The binder covers a helix near the C-terminal end of its target, a SET domain-containing protein from Bacteroidota. This surface offers exposed tryptophan and valine side chains with charged residues alongside.

Target sequence: MDSEHLYVGESTIPNIGMGLFTKEDIKKGTLIIEYVGEITKWEAVRYDPSNAYLYYVNDDYVINAKDRPEVIARYANDAYGLTKINGLHNNSRFVNVNGRIFIKSTRNIRAGSEILVNYGKGYWETVRENVKHETANRRREE

Starting binder, an 88-residue minibinder: MSFEKLGQSEPELLRMISQHTNQLKVDVEEYGDKNPEFAQKANQAIALHALMSSMPDEEYKANAEELIFQALVLIVEAEDLLEEIKAQ

Backbone model:
Amino acid sequence: MDSEHLYVGESTIPNIGMGLFTKEDIKKGTLIIEYVGEITKWEAVRYDPSNAYLYYVNDDYVINAKDRPEVIARYANDAYGLTKINGLHNNSRFVNVNGRIFIKSTRNIRAGSEILVNYGKGYWETVRENVKHETANRRREE
Amino acid sequence: MSFEKLGQSEPELLRMISQHTNQLKVDVEEYGDKNPEFAQKANQAIALHALMSSMPDEEYKANAEELIFQALVLIVEAEDLLEEIKAQ
């Protein structure tokens, strides 16, 4: 599935801004879209405090979509975390397919629905690895 | 400065700390007796988050990056110990 079947619109999550939506029904288990960006090393991007568009695979493979607004995968929101909204649930997750990161449906998604992706393990894993790297750096500088 | 190195905004990092400490409260009840170091780290993370939430705003603002980093370190360490417990 590619981006011509998707669109960016106002998120169904209140006060969060834009979200990613599907024009068509999506069958459970579909690779919806690749999270594409500049492939770089963690060291090259670790010092950019404004960058909310990083996806960390490992120290030698970080996907940076900060300057890539055409990569609409970056607009996919997480239903979990800010406010619990009745009836609003994640319907997709990130998957790694041979080093490429995709959003994959975890249930059938009706046309017109927002694609809501679980950032839990993937997103938290990035923070977790950053914490470990910073802890190691501080010990070296002592 | 340290949340900049973590690649997330301060509001997002605080949300993650809240979610993970709430889960750790549950995990301590179930697994705290299995490993005292896990219980110690988890309870320290929970206590630090509560302190961050109750301190005067100016004290929080002056120390936010370090407080967030310290809370995240405790969470990561506690969760690593928890995975070791579950793997046994």

At the start, binder Met16, His20, Leu72, Ile75 and Val76 gather around target Trp124, while binder Glu66 and Asp80 form salt bridges nearby. All structures here are predicted, and the binding outcomes are computed from them rather than measured. Each step mutates the reference, meaning the best binder so far.

## Step 1: Glu66→Phe and Val76→Asp

With Glu66→Phe and Val76→Asp engineered into helix 3, the target is predicted to find the binder a far looser partner. In the reference, Glu66 pairs with target Arg138, and Val76 nestles among target Trp124, Arg128, Val131 and Lys132. The variant cannot be placed reliably, so its contacts are unknown. Burying a carboxylate in place of valine is plausibly costly, although this pair does not separate the two effects.

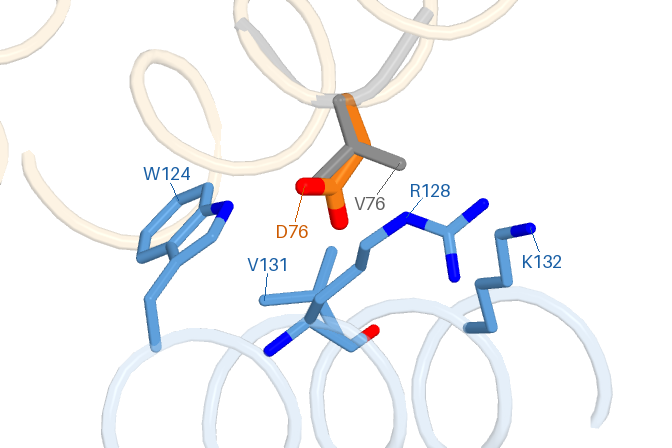
Val76→Asp laid onto the earlier pose, with the old side chain gray, the new one orange, and target Trp124, Arg128, Val131 and Lys132 blue. Dashes in these pictures mark polar contacts in a single prediction; the discussion ignores those that don't recur across predictions.

## Step 2: Glu12→Ile and Arg15→Asp

Benchmarked against the reference, the Glu12→Ile, Arg15→Asp variant ranks about equally for predicted binding. Both sites lie in helix 1. Position 12 has no lasting contact with either side chain, and position 15 gives up only a graze of target Tyr80, so there is probably little to lose. Neither mutation is kept.

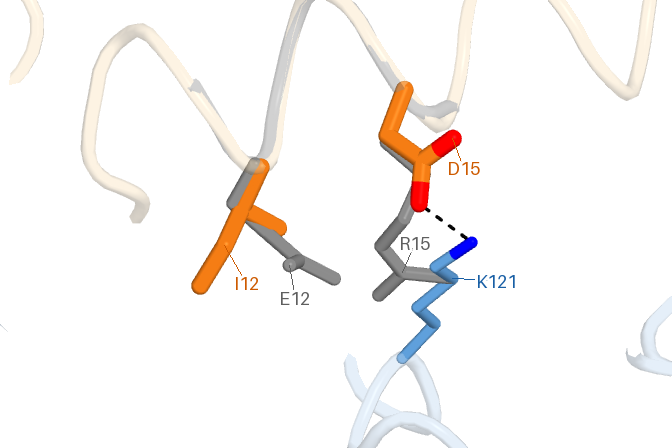
Arg15→Asp and Glu12→Ile with target Lys121, the old binder overlaid on the new pose.

## Step 3: Arg15→Lys and Met16→Ser

In the Arg15→Lys, Met16→Ser variant, predicted recognition of the target roughly equals that of the reference. Lys15 only brushes target Ala52 and Tyr119. The short Ser16 still touches target Trp124 but loses methionine's reach to Val127. A new salt bridge from binder Glu79 to target Arg128 may offset the lost packing. The reference stands.

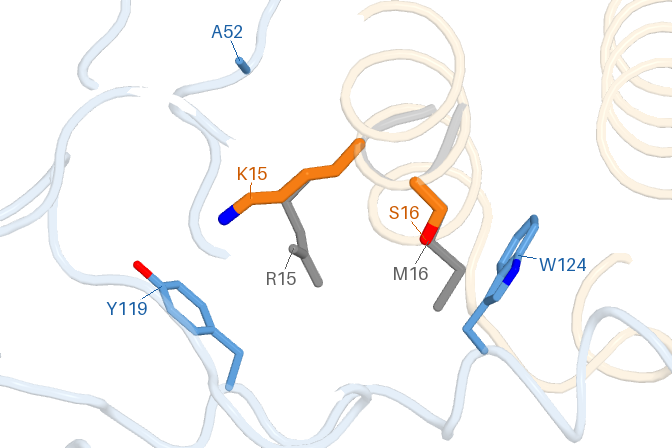
Met16→Ser and Arg15→Lys with target Ala52, Tyr119 and Trp124, the old binder overlaid on the new pose.

## Step 4: Glu4→Asp and Glu79→Lys

Given Glu4→Asp and Glu79→Lys, the binder is expected to be an essentially unchanged partner. Position 4, in the N-terminal loop, makes no stable contact either way. In helix 3, Lys79 cannot accept the hydrogen bond that glutamate takes from target Trp124. That bond seems dispensable, though new contacts from helix 1 to target Leu82 and Pro14 may compensate. The pair is dropped.

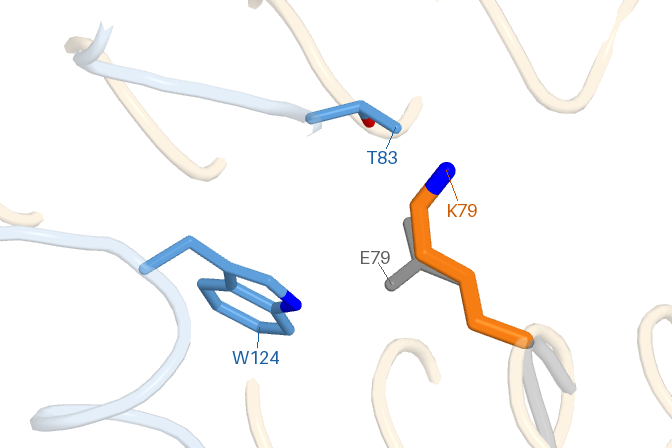
Glu79→Lys with target Thr83 and Trp124, the old binder overlaid on the new pose.

## Step 5: Pro11→Tyr and Gln23→Met

The Pro11→Tyr, Gln23→Met variant ranks far above the reference for predicted binding. Neither original helix 1 residue engages the target steadily. Now Tyr11 lies against target Trp42 and Tyr56, and Met23 rests on target Gly81. Binder Glu10 also packs against target Arg46, while binder Gln19 and His20 hydrogen-bond to target Asp78 and Tyr80.

The likely benefit is a broader interface, with an aromatic ring joining an aromatic patch away from the Trp124 helix. The share due to each mutation is unknown, and both enter the reference.

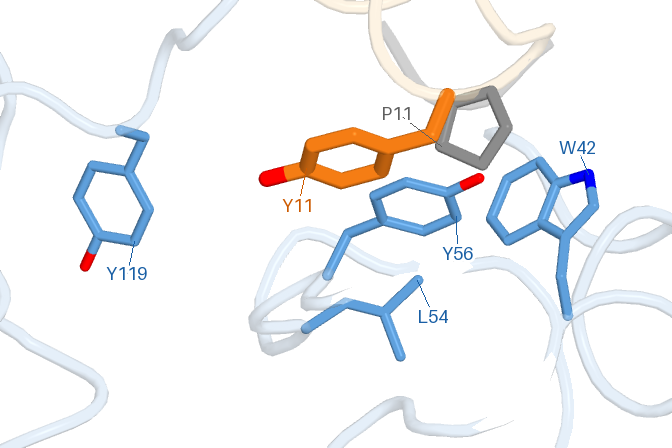
Pro11→Tyr with target Trp42, Leu54, Tyr56 and Tyr119, the old binder overlaid on the new pose.

## Step 6: Tyr11→Met and Leu14→Met

With Tyr11→Met and Leu14→Met, computed recognition is far poorer than in the reference. Met11 still meets target Trp42 and Tyr56. Met14 keeps leucine's contact with target Pro49 but loses Trp42, and binder Glu10 loses its hydrogen bond to that tryptophan. Flexible methionines may fit this patch less snugly than a ring and a branched side chain. Both are discarded.

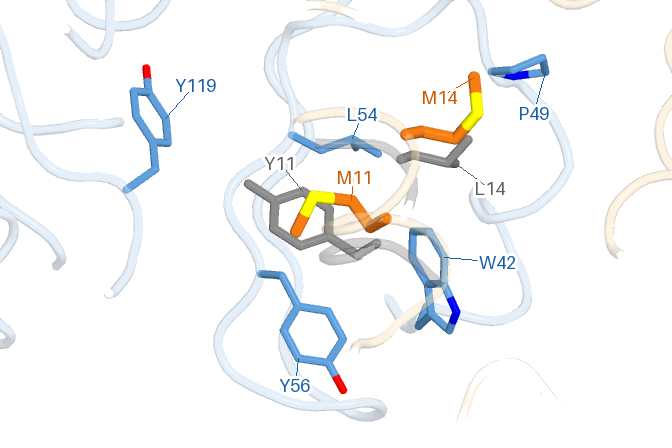
Tyr11→Met and Leu14→Met with target Trp42, Pro49, Leu54, Tyr56 and Tyr119.

## Step 7: Glu10→Pro

If Glu10→Pro is introduced, the target is predicted to find a much looser partner. Glu10, early in helix 1, hydrogen-bonds to target Trp42, forms a salt bridge with target Arg46 and packs against both. Proline merely grazes Trp42, and binder Glu12 also loses its hold on target Lys121 and Gly122. The glutamate appears to anchor this end of the helix, and it stays.

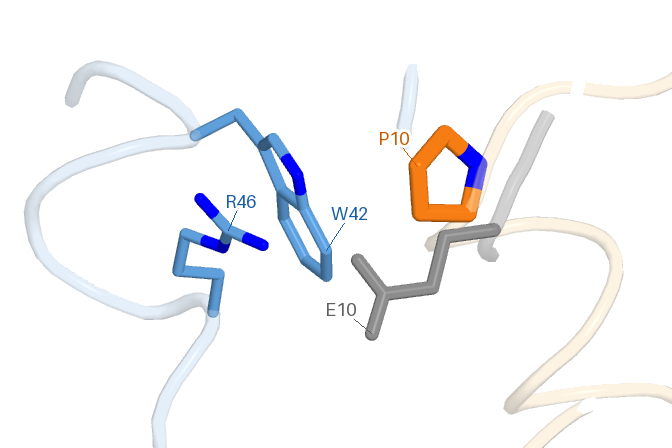
Glu10→Pro with target Trp42 and Arg46.

## Step 8: His20→Pro and Phe69→Gln

Set against the reference, the His20→Pro, Phe69→Gln variant ranks far lower for predicted binding. His20 sits against target Tyr80 and Trp124, while Phe69, in helix 3, covers target Val131, Glu134, Thr135 and Arg138. No dependable binding arrangement emerges for the variant. Proline could disrupt helix 1, and glutamine removes a broad nonpolar face, so either could be responsible. Neither is retained.

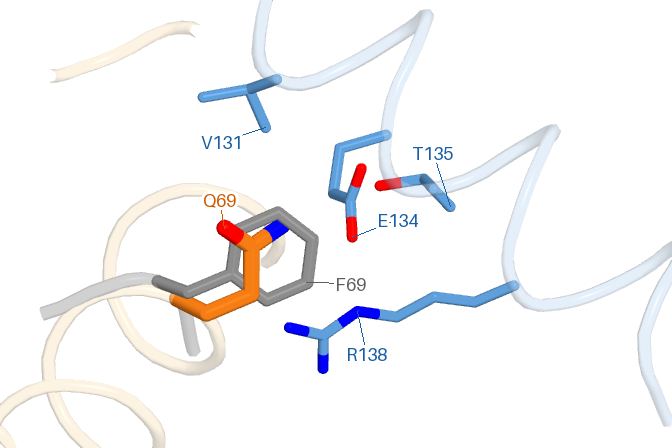
Phe69→Gln laid onto the earlier pose, with target Val131, Glu134, Thr135 and Arg138.

## Step 9: Glu66→Ile

In the Glu66→Ile variant, modelled recognition is about equal to that of the reference. Isoleucine gives up the salt bridge to target Arg138 and makes only glancing contact, so this ion pair seems to add little. That points toward Val76→Asp as the larger problem in step 1, although phenylalanine at 66 is never tested alone. Glu66 remains.

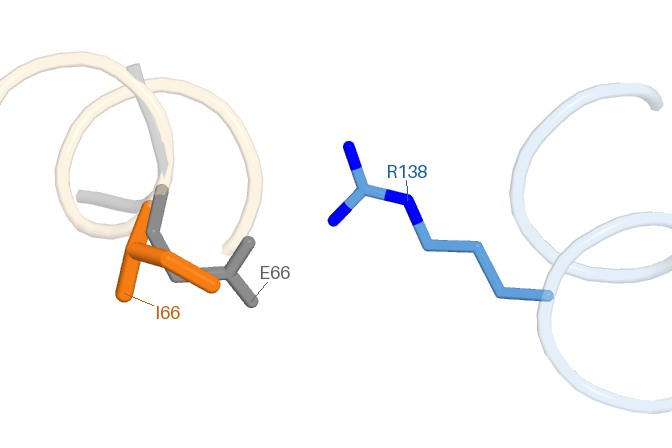
Glu66→Ile with target Arg138.

## Step 10: Glu10→Gln

Engineering in Glu10→Gln is expected to give the target a far looser partner. Glutamine has nearly the shape of glutamate but no charge, and it only skims target Trp42, Arg46 and Tyr47. The salt bridge and hydrogen bond disappear, as does the packing of binder Leu14 on target Trp42. Together with step 7, this suggests that the carboxylate itself matters. The reference keeps Glu10.

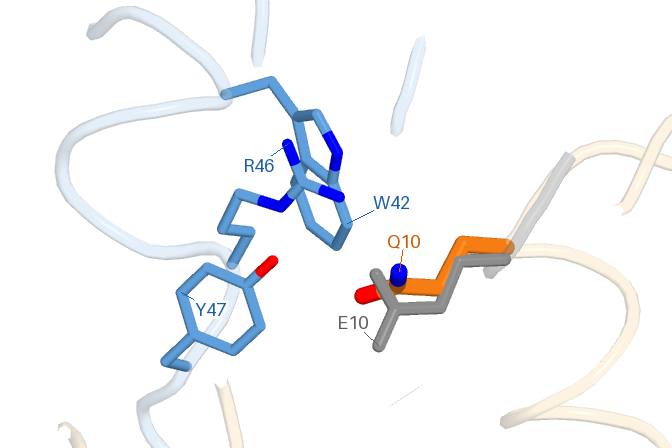
Glu10→Gln with target Trp42, Arg46 and Tyr47.

## Step 11: Glu10→His and Asp80→Glu

The Glu10→His, Asp80→Glu variant ranks below the reference for predicted binding. His10 leans on target Trp42 and Tyr47 but has no salt bridge to Arg46. In helix 3, Glu80 keeps aspartate's pairing with target Lys132 and loses the one with Arg128. Ring packing might explain why the drop is milder than with proline or glutamine at 10, but the second mutation clouds the comparison. Both are set aside.

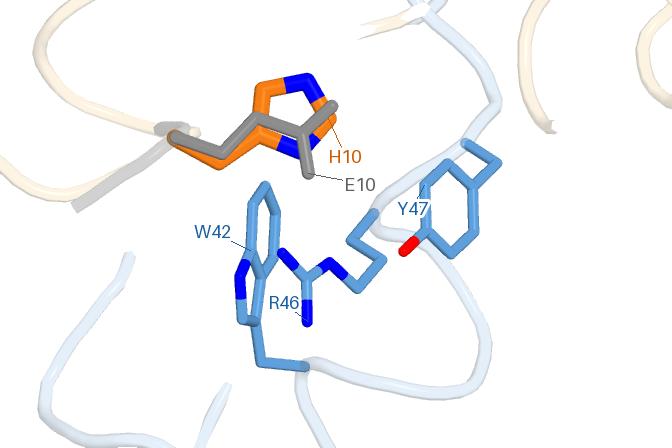
Glu10→His with target Trp42, Arg46 and Tyr47.

## Step 12: Lys5→Phe and Leu6→Gln

With Lys5→Phe and Leu6→Gln, predicted recognition roughly matches that of the reference. In the N-terminal loop, Leu6 packs against target Asn130 and Val131 and makes a backbone hydrogen bond to Asn130. Gln6 lets go, but Phe5 takes over the packing, which lysine had hardly contributed to. The patch seems to accept a hydrophobic side chain from either position. The reference is unchanged.

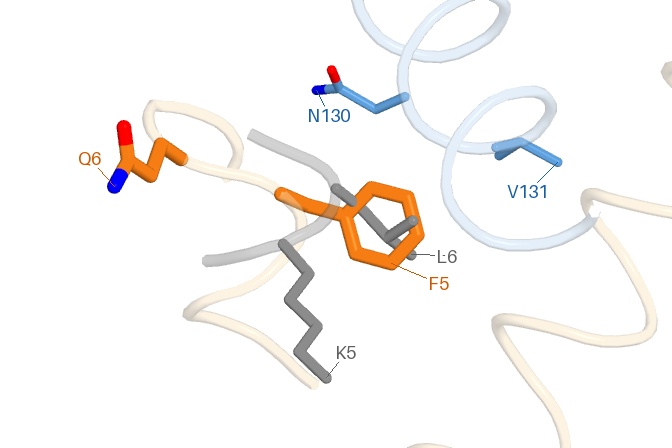
Leu6→Gln and Lys5→Phe with target Asn130 and Val131, the old binder overlaid on the new pose.

## Step 13: Gln19→Glu

Once Gln19→Glu is built into helix 1, the target is predicted to find a looser partner. Gln19 hydrogen-bonds to target Asp78 and lies against Tyr80. Glutamate cannot donate that bond and brings a negative charge close to the aspartate, so repulsion is a likely cause. Binder His20 also loses its hydrogen bond to target Tyr80. Gln19 is retained.

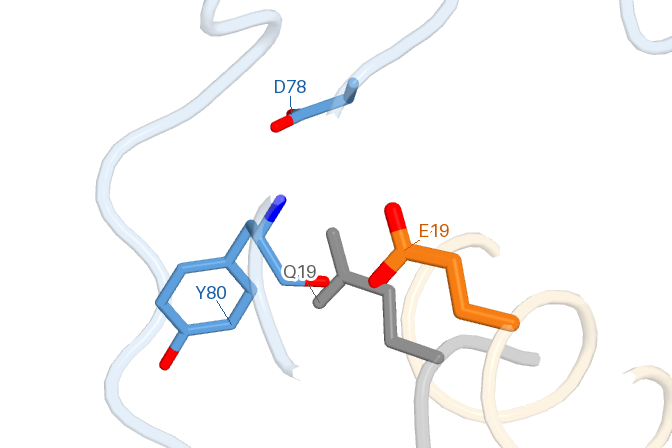
Gln19→Glu with target Asp78 and Tyr80.

## Step 14: Tyr11→Trp and Tyr60→Phe

Benchmarked against the reference, the Tyr11→Trp, Tyr60→Phe variant ranks lower for predicted binding. Trp11 keeps target Trp42 and Tyr56 and adds Tyr119, but binder Glu10, Glu12 and Gln19 lose hydrogen bonds. In helix 3, Phe60 holds target Pro49 while losing tyrosine's contact with Tyr47. The bulkier ring at 11 may displace its neighbors, or the missing hydroxyl at 60 may matter. Both tyrosines stay.

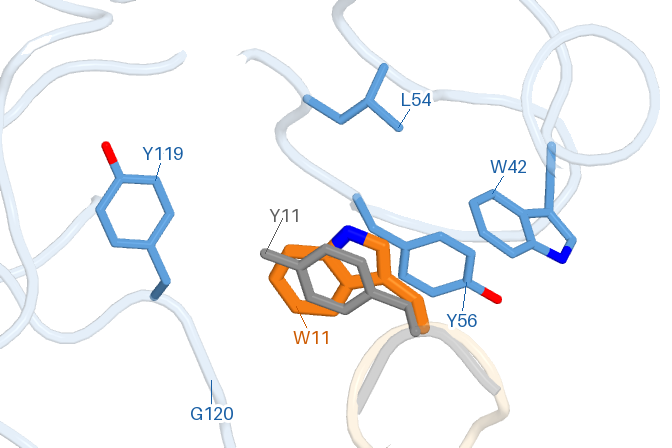
Tyr11→Trp with target Trp42, Leu54, Tyr56, Tyr119 and Gly120.

## Step 15: Leu6→Phe and Ala64→Leu

In the Leu6→Phe, Ala64→Leu variant, predicted recognition is improved over the reference. Phe6 preserves leucine's contacts with target Asn130 and Val131 and extends to Glu134, with which binder Lys5 now forms a salt bridge. In helix 3, Ala64 only grazes target Arg46, whereas Leu64 reaches Tyr47. Either larger side chain could help by covering more surface, and both are carried forward.

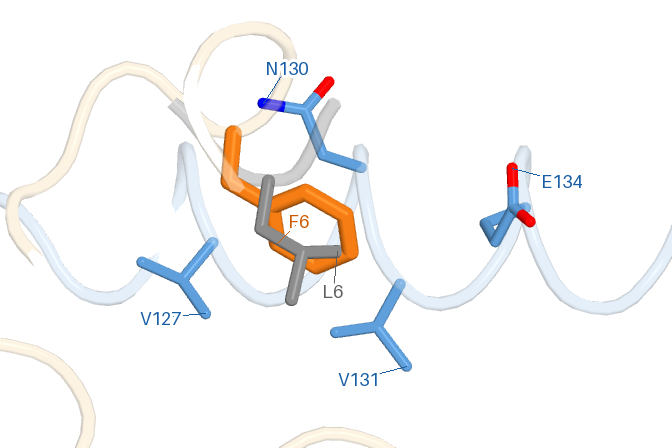
Leu6→Phe with target Val127, Asn130, Val131 and Glu134.

## Step 16: Asn22→Glu

With Asn22→Glu added to helix 1, the target is expected to find the binder a tighter partner. Asn22 has no regular contact, and Glu22 only just reaches target Asn15, so direct contacts do not explain the gain. Elsewhere, binder Gln8 and Tyr11 gain hydrogen bonds to the backbone of target Gly122 and Leu54, while binder Glu10 and Glu12 lose theirs to target Trp42 and Gly122. Glutamate may help indirectly by favoring helix more than asparagine does. The mutation is kept.

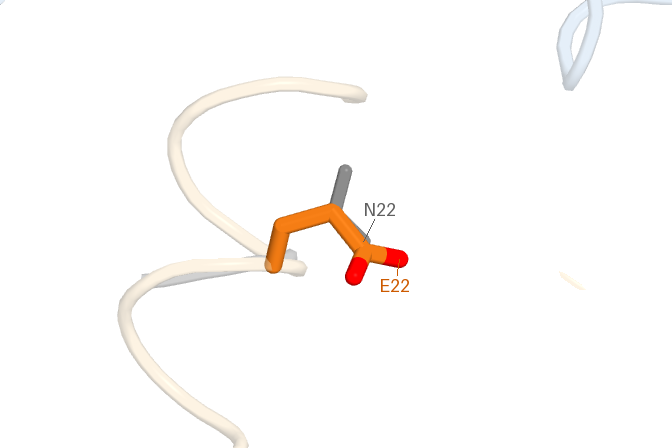
Asn22→Glu, with the old binder overlaid on the new pose and no target residue close enough to draw.

## What the target wants from a binder

The best design overall comes from step 16 and carries Leu6→Phe, Pro11→Tyr, Asn22→Glu, Gln23→Met and Ala64→Leu. Its interface is confidently modelled, and its predicted binding is far better than at the start.

Final binder: MSFEKFGQSEYELLRMISQHTEMLKVDVEEYGDKNPEFAQKANQAIALHALMSSMPDEEYKANLEELIFQALVLIVEAEDLLEEIKAQ

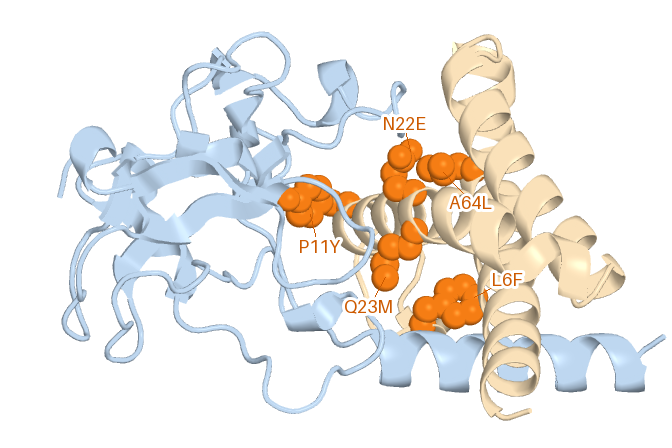
The whole final complex, with the target pale blue, the binder pale orange and side chains that differ from the start as orange spheres.

The predictions favor a binder that spans two patches. Along the target's Trp124 helix, binder Phe6, Phe69, Leu72, Ile75 and Val76 supply hydrophobic cover, with His20 against the tryptophan and Asp80 pairing with target Arg128 and Lys132. Around target Trp42, Arg46, Pro49 and Tyr56, the preferred binder set is Glu10, Tyr11, Leu14 and Tyr60. Single mutations support the glutamate at 10 most clearly, while the other three rest on paired changes. Between the patches, the models prefer neutral glutamine to glutamate at binder position 19, with Met23 and Glu22 further along the helix. The salt bridge at 66 and the hydrogen bond at 79 look optional.

The predictions argue against removing the charge at 10 or placing an acid beside target Asp78. Less certainly, because these mutations come in pairs, they also disfavor proline in the middle of helix 1 and polar or charged replacements for Phe69 and Val76.